# Substitutions in a nanobody against a GIY-YIG domain-containing protein

The target is a GIY-YIG domain-containing protein: MNWLVYLIRCSDGTLYTGITTDIERRLREHATGKGAKYFRGRQPVELLYLEEGHDRSSASKREIAIKRLRRTEKDLLPASTSNSLSRPDFALSWSPLLREVAVRQDPAATAP

The starting nanobody, numbered sequentially along its chain: EVQLVESGGGLVQAGGSLRLSCVASGIPANLFPRAWYRQPPGNERDWVATILGRNTNYADSVKGRFTVSRDNAKNTLYLQMNSLEPEDTATYYCWDGYYEIWGQGTLVTVSS

Predicted starting complex, target first:
Amino acid sequence: MNWLVYLIRCSDGTLYTGITTDIERRLREHATGKGAKYFRGRQPVELLYLEEGHDRSSASKREIAIKRLRRTEKDLLPASTSNSLSRPDFALSWSPLLREVAVRQDPAATAP
Amino acid sequence: EVQLVESGGGLVQAGGSLRLSCVASGIPANLFPRAWYRQPPGNERDWVATILGRNTNYADSVKGRFTVSRDNAKNTLYLQMNSLEPEDTATYYCWDGYYEIWGQGTLVTVSS
Repeated sequence: MNWLVYLIRCSDGTLYTGITTDIERRLREHATGKGAKYFRGRQPVELLYLEEGHDRSSASKREIAIKRLRRTEKDLLPASTSNSLSRPDFALSWSPLLREVAVRQDPAATAP
Repeated sequence: EVQLVESGGGLVQAGGSLRLSCVASGIPANLFPRAWYRQPPGNERDWVATILGRNTNYADSVKGRFTVSRDNAKNTLYLQMNSLEPEDTATYYCWDGYYEIWGQGTLVTVSS
């Protein structure tokens, strides 16, 4: 339920598609050489696309579908309505102060 | 060398404008969120605006008056502040999501 499908532009201009449960952690892994082999000799440069609302199975199927797209079709994904990066509340989840405020205002979100 | 350096603060009359800059060194330009926060005198640090890729988000108190933008070639984050009010008086901080670090801040004083 918390699987994400993502698209990254790399330092050589190529596009990398992946899935994860934690985009922040996975981006750090790719950037520090602890992620996919694809990033041995390439750096991740830009997060272009993020798609929420998946379980592992649907994320895997979507990943395969995106990898099969032509480059011109992949280039349209950042502007699509499926891109969670366009949602106003998405980037707030990475803000340390807003994460703390959101947790205090929704006590049910802090379940053990 | 990894750092964030803010500039552009100063004294301004209510209704005036300022543009703040934050130059980042040794940090990926467009992979993780960047943000502006502010700390009014005697108060806690509050979120102001966040940018990730092309997506921007603003605190309600600044919407329509402040604009965050970025120059990726210079690795520089900007905050354009218009229609300034005395309540905007604060030290403004740049924050980076890759290293989770803060700049040293730049003081904005808005006089009536």

All structures and binding outcomes here come from computation, and none has been measured.

## p.Gly97Tyr

Binder Gly97, in CDR3, hydrogen-bonds through its backbone to target Arg28. For binding, p.Gly97Tyr is predicted to be neutral, so the starting design remains the reference. The tyrosine lies against target Glu24 but the backbone bond disappears, perhaps an even trade.

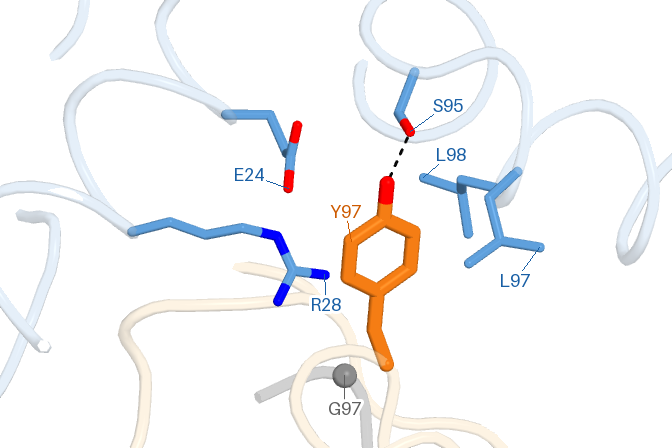
Binder p.Gly97Tyr (old side chain gray, new orange) with target Glu24 and Arg28 (blue). In every panel, a dashed line is a polar contact in that particular model; the discussion ignores those that don't recur across predictions.

## p.Asn30Gly and p.Phe32Asn

In CDR1, Asn30 hydrogen-bonds to target Glu46, while Phe32 nestles among target Glu24, Leu27, Arg28 and Trp94. With both substitutions, the target is expected to find the nanobody a looser partner. It docks differently and both new residues make only glancing contact, possibly because an aromatic anchor is gone.

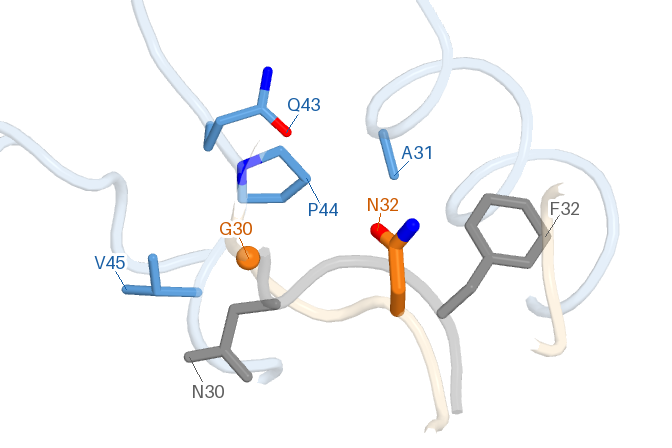
Binder p.Asn30Gly and p.Phe32Asn with target Ala31 and Val45, the old binder overlaid on the new pose.

## p.Leu52Ser and p.Tyr98Asn

Leu52 in CDR2 rests on target Leu85 and Phe90, and the backbone of CDR3 Tyr98 bonds to target Arg28. This variant is modelled as a far weaker binder than the reference. No reliable pose emerges, though shrinking two large side chains plausibly sacrifices packing.

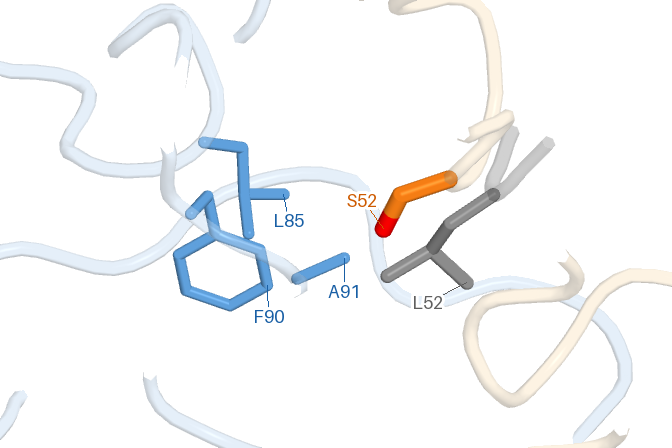
Binder p.Leu52Ser with target Leu85, Phe90 and Ala91.

## p.Phe32Ile and p.Trp95Phe

Binder Phe32 spans target Leu27 and Trp94, and CDR3 Trp95 meets target Pro96. For predicted binding, the pair is highly detrimental. The nanobody cannot be placed confidently, which suggests that hydrophobicity alone is insufficient at one or both positions.

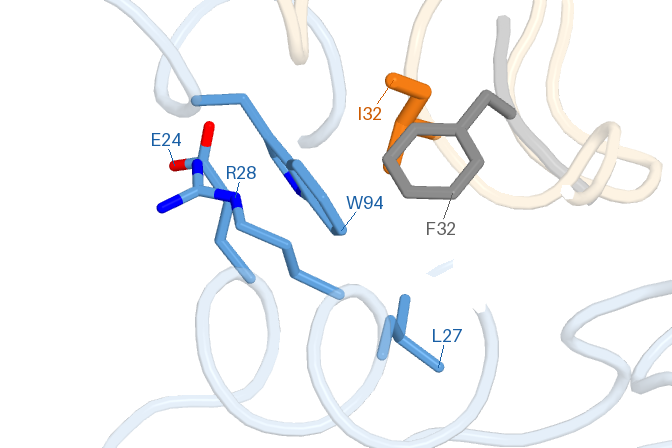
Binder p.Phe32Ile with target Leu27, Arg28 and Trp94.

## p.Phe32Ile and p.Tyr98Val

Binder Phe32 and Tyr98 both engage target Arg28, by packing and a backbone bond respectively. With these substitutions, the target is predicted to find a much looser partner. Docking is again uncertain. Isoleucine at 32 is the shared suspect, but it is never tested alone.

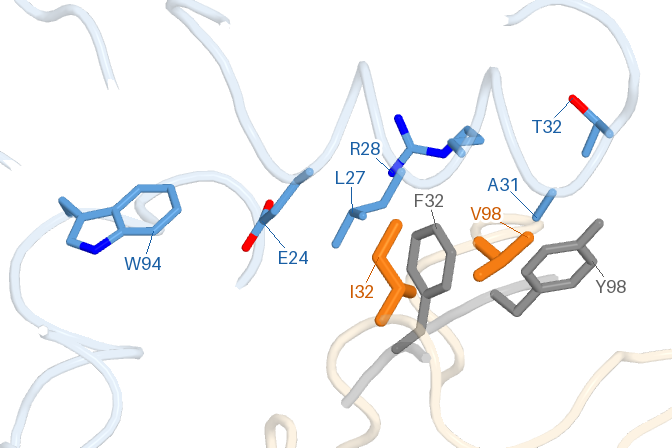
Binder p.Phe32Ile and p.Tyr98Val with target Arg28, Ala31 and Trp94.

## p.Phe32Met

Here only binder Phe32 changes, in its seat against target Glu24, Leu27, Arg28 and Trp94. The variant is about equal to the reference in computed binding and is not kept. Methionine reaches the same residues, probably because it is long and flexible. The pose shifts, adding CDR1 backbone bonds while shedding CDR2 contacts.

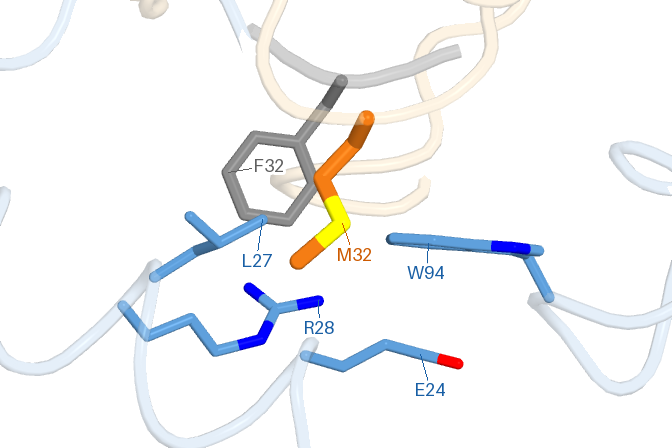
Binder p.Phe32Met with target Glu24, Leu27, Arg28 and Trp94.

## p.Gly97Arg

Binder Gly97 offers only its backbone bond to target Arg28. For predicted binding, p.Gly97Arg is beneficial, and this variant becomes the reference. Arginine forms a salt bridge with target Glu24, leans on target Trp94 and bonds to its backbone. Binder Glu100 also no longer sits near Glu24, so better charge pairing is a likely explanation.

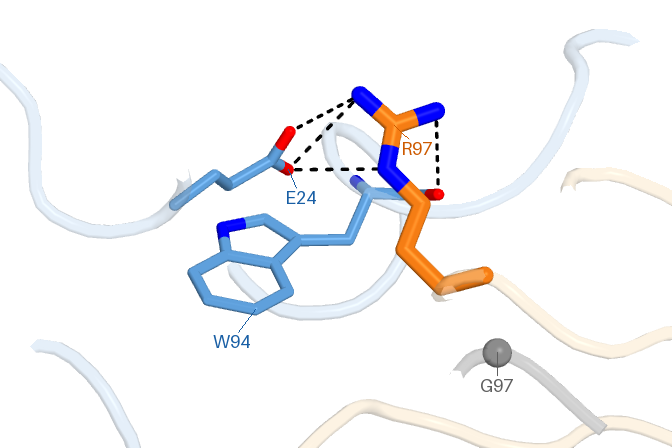
Binder p.Gly97Arg with target Glu24 and Trp94.

## p.Leu52Lys

Binder Leu52 now just grazes target Leu85. With lysine here, the target is expected to find a far looser partner. Lysine bonds to the backbone of target Leu85 and lies on Phe90 and Ala91, but binder Phe32 and Arg97 lose target Trp94. Accommodating a charge on this nonpolar patch may pull the other loops away.

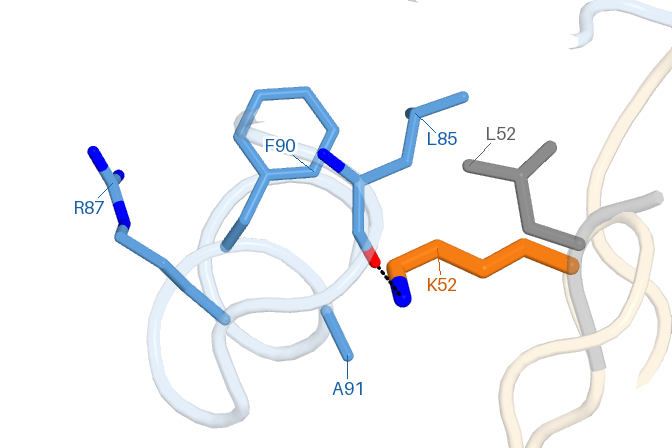
Binder p.Leu52Lys with target Leu85, Phe90 and Ala91.

## p.Gly53Glu and p.Tyr98Arg

Gly53 in CDR2 brushes target Glu46 and Leu47, while binder Tyr98 lies against target Arg28. The variant is predicted to bind far more weakly than the reference. There is no trustworthy pose, but either substitution could bring like charges together.

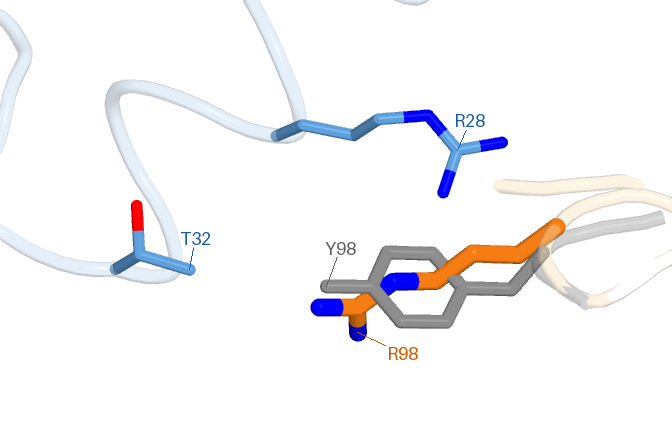
Binder p.Tyr98Arg with target Arg28 and Thr32, overlaid on the earlier pose.

## p.Gly53Tyr and p.Tyr99Arg

Binder Gly53 skims target Glu46 and Leu47, and CDR3 Tyr99 has no stable contact. For modelled binding, the pair is neutral, and the reference stands. Binder Tyr53 reaches target Leu85 as binder Asn55 lets go of it, perhaps cancelling out. Binder Arg99 finds no steady partner.

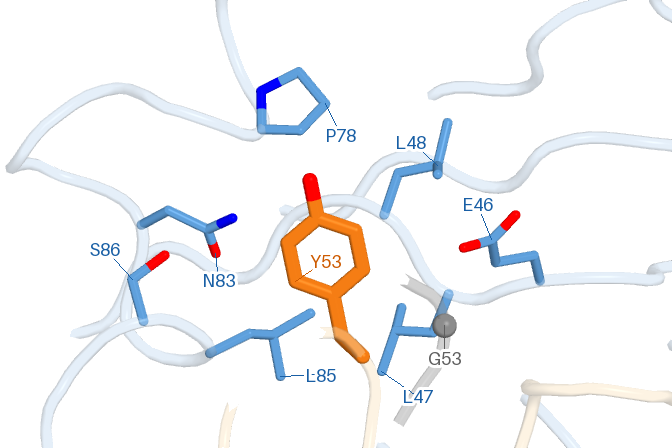
Binder p.Gly53Tyr with target Glu46, Leu47 and Leu85.

## p.Leu31Val and p.Pro33Gln

In CDR1, Leu31 fits against target Leu27, Pro44 and Glu46, and Pro33 against target Trp94. With both replaced, the target is predicted to find a much looser partner. No convincing complex forms. Valine's shorter reach or the loss of proline's rigidity could be responsible.

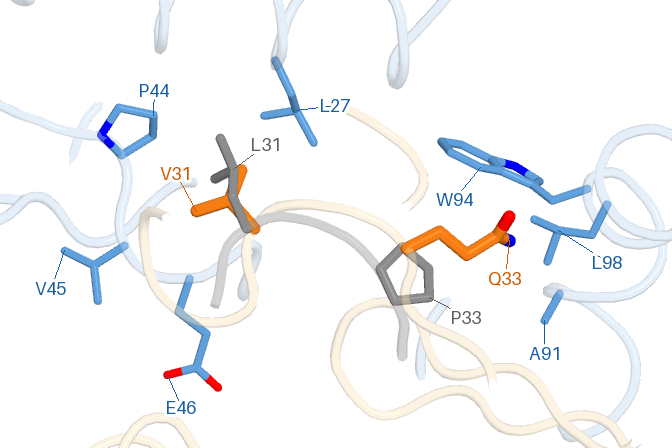
Binder p.Leu31Val and p.Pro33Gln with target Leu27, Pro44 and Trp94.

## p.Gly53Thr

Binder Gly53, at the fringe of target Glu46 and Leu47, now changes alone. The variant is essentially no different from the reference in predicted binding and is not kept. Although hydrogen bonds appear elsewhere, threonine itself hardly engages the target, suggesting a peripheral position.

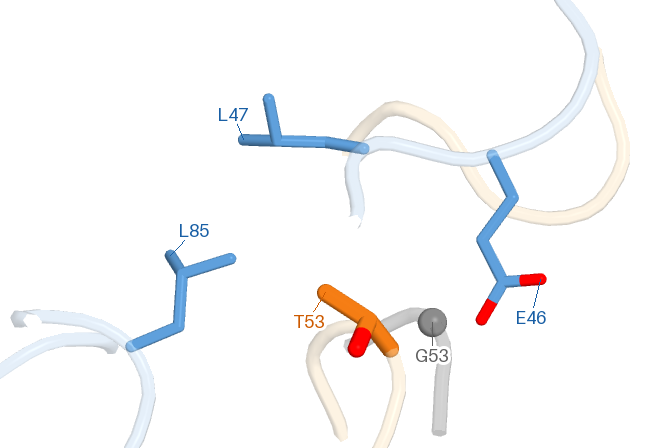
Binder p.Gly53Thr with target Glu46, Leu47 and Leu85.

## p.Asn30Gly and p.Tyr98Phe

Binder Asn30 now lightly touches target Val45 and Glu46, and binder Tyr98 holds target Arg28. For computed binding, the pair is beneficial, and both join the reference. Gly30 pairs backbone to backbone with target Val45 and Leu47, while Phe98 keeps Arg28 and adds target Ala31.

Glycine may ease the approach to the target strand, and phenylalanine may suit the nonpolar alanine. Neither is isolated, and the same backbone bonds also appear in neutral variants.

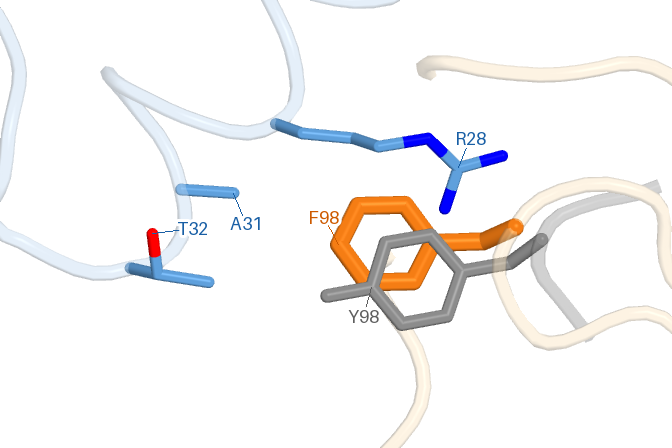
Binder p.Tyr98Phe with target Arg28, Ala31 and Thr32.

## p.Arg97Gly and p.Tyr99Trp

Binder Arg97 still bridges to target Glu24, but has lost its bond to target Trp94 and sits near the positive charge of target Arg28. Binder Tyr99 has no steady contact. With both substitutions, the target is expected to find a tighter partner, and this becomes the reference.

Gly97 keeps the backbone bond to Arg28, and binder Pro33 gains target Ala91 and Leu98. Relief of repulsion in this shifted pose may help. Trp99 makes no lasting contact, so any contribution from it is unexplained.

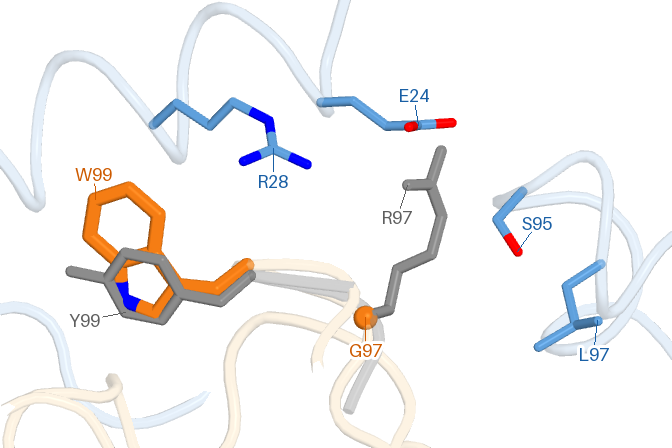
Binder p.Arg97Gly and p.Tyr99Trp with target Glu24 and Arg28.

## p.Pro33Met

Binder Pro33 sits among target Ala91, Trp94 and Leu98. The variant is modelled as a far weaker binder than the reference. Methionine misses Leu98, and binder Leu31 loses packing against target Val45 and Glu46. Proline probably shapes the loop for its neighbours.

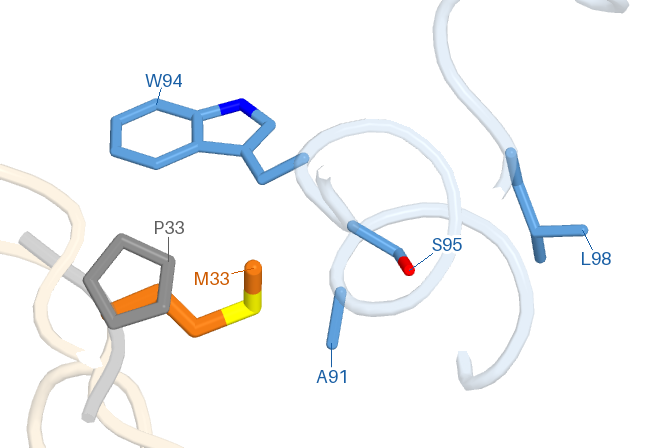
Binder p.Pro33Met with target Ala91, Trp94 and Leu98.

## p.Leu31Lys and p.Ala35Leu

Binder Leu31 lies between target Leu27 and Pro44 to Glu46, while CDR1 Ala35 scarcely reaches target Leu98. For predicted binding, the pair is severely detrimental. Without a dependable pose, a buried charge at 31 and crowding at 35 both remain possible causes.

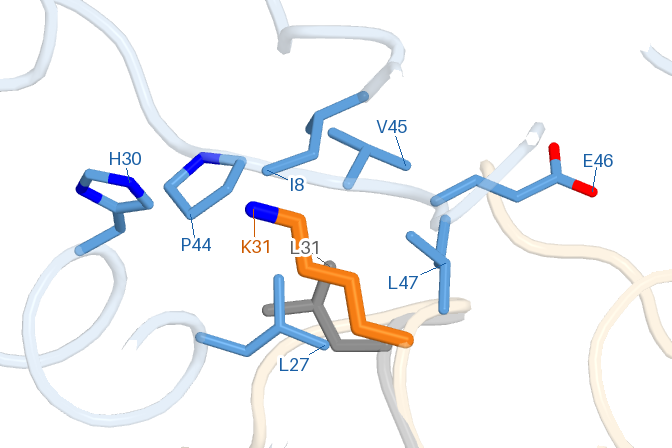
Binder p.Leu31Lys with target Leu27 and Pro44, overlaid on the earlier pose.

## p.Gly30His and p.Leu31Ile

Binder Gly30 bonds to target Val45 and Leu47, and binder Leu31 tucks against target Leu27 and Pro44. With both changed, the target is predicted to find a far looser partner. Isoleucine still occupies the site, but histidine loses the backbone bonds and the pose shifts. Added bulk or altered branching may upset the strand pairing.

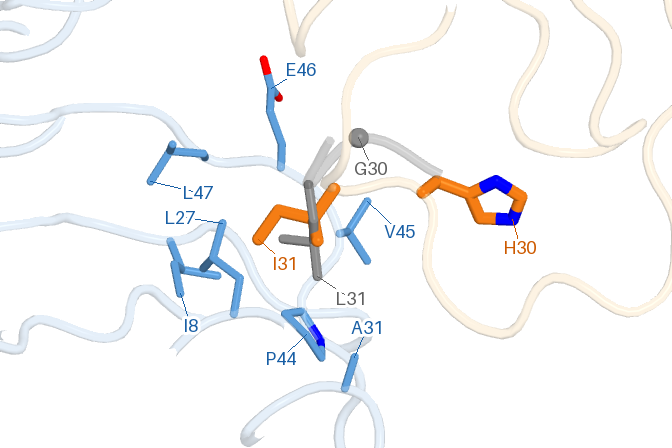
Binder p.Gly30His and p.Leu31Ile with target Leu27, Val45 and Leu47.

## p.Pro33Ser and p.Arg54Ala

Binder Pro33 contacts target Ala91, Trp94 and Leu98, whereas CDR2 Arg54 only brushes target Pro78 and Ala79. The variant is expected to bind much more weakly than the reference. Its placement is unresolved, but p.Pro33Met makes the lost proline the likelier cause.

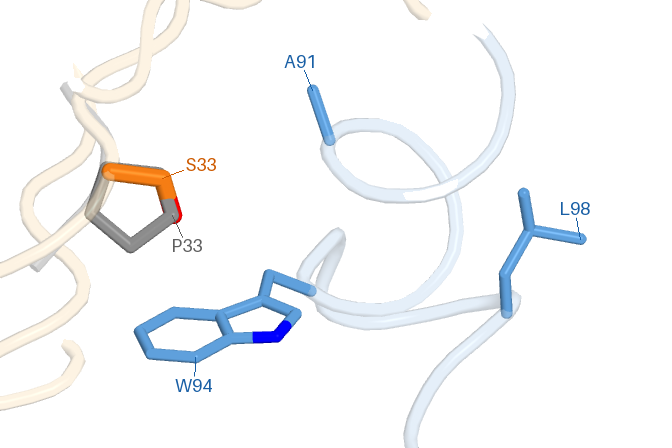
Binder p.Pro33Ser with target Ala91, Trp94 and Leu98.

## p.Leu31Tyr and p.Tyr58Phe

Binder Leu31 fills the space between target Leu27 and Pro44 to Glu46, and CDR2 Tyr58 grazes target Gln105. For computed binding, the pair is strongly detrimental. Tyr31 additionally reaches target Ala31 and Leu47, yet binder Gly30 loses its bond to target Val45. The larger ring may wedge the loop outward, although Phe58, which has no steady contact, could contribute.

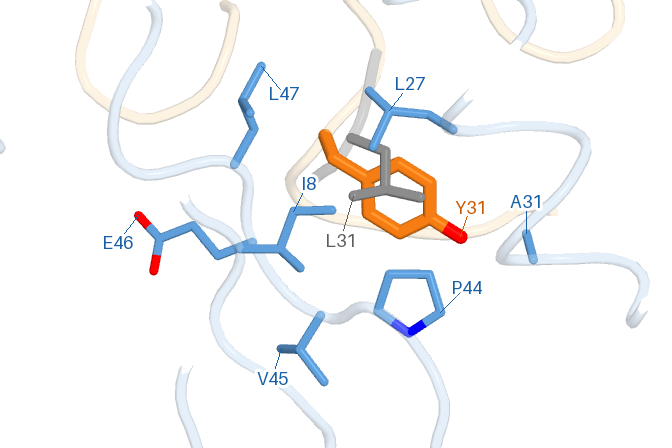
Binder p.Leu31Tyr with target Leu27, Ala31 and Val45.

## The design with p.Asn30Gly, p.Tyr98Phe and p.Tyr99Trp

The best design overall is: EVQLVESGGGLVQAGGSLRLSCVASGIPAGLFPRAWYRQPPGNERDWVATILGRNTNYADSVKGRFTVSRDNAKNTLYLQMNSLEPEDTATYYCWDGFWEIWGQGTLVTVSS

It is predicted to bind far better than the starting nanobody, with moderate confidence in the modelled interface. Binder position 97 is back to glycine.

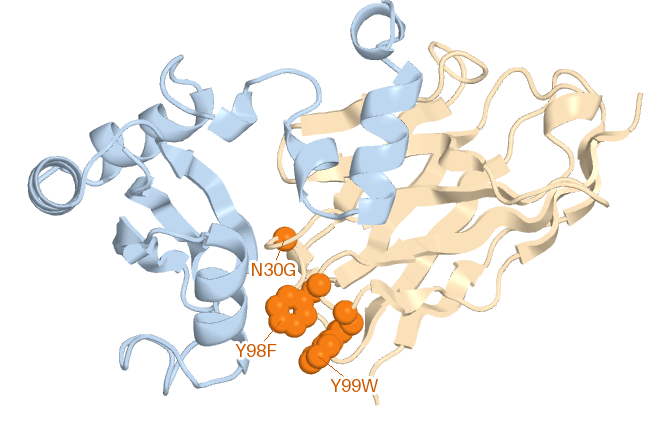
The final complex, with the target pale blue, the binder pale orange and side chains that differ from the start as orange spheres.

## What this target wants

The predictions favor a closely fitted CDR1. Binder Gly30 pairs with the target strand at Val45 and Leu47, binder Leu31 fits beside target Leu27, and binder Phe32 and Pro33 cover target Trp94. Methionine is tolerated at 32, but every variant replacing Leu31 or Pro33 fares far worse, though usually with a second substitution present.

In CDR3, they favor backbone bonds to target Arg28 and an aromatic residue at 98. Arginine at 97 helps in one pose but proves dispensable in another. Binder Leu52 and Trp95, with framework Tyr37 and Trp47, supply nonpolar packing along the target's helical surface from Ala91 to Gln105. Binder positions 53 and 99 appear more permissive.

The predictions argue against lysine at binder position 52 and, less directly, against charge at 31 or like charges beside target Arg28 and Glu46. Extra contacts are unlikely to pay if they unseat CDR1.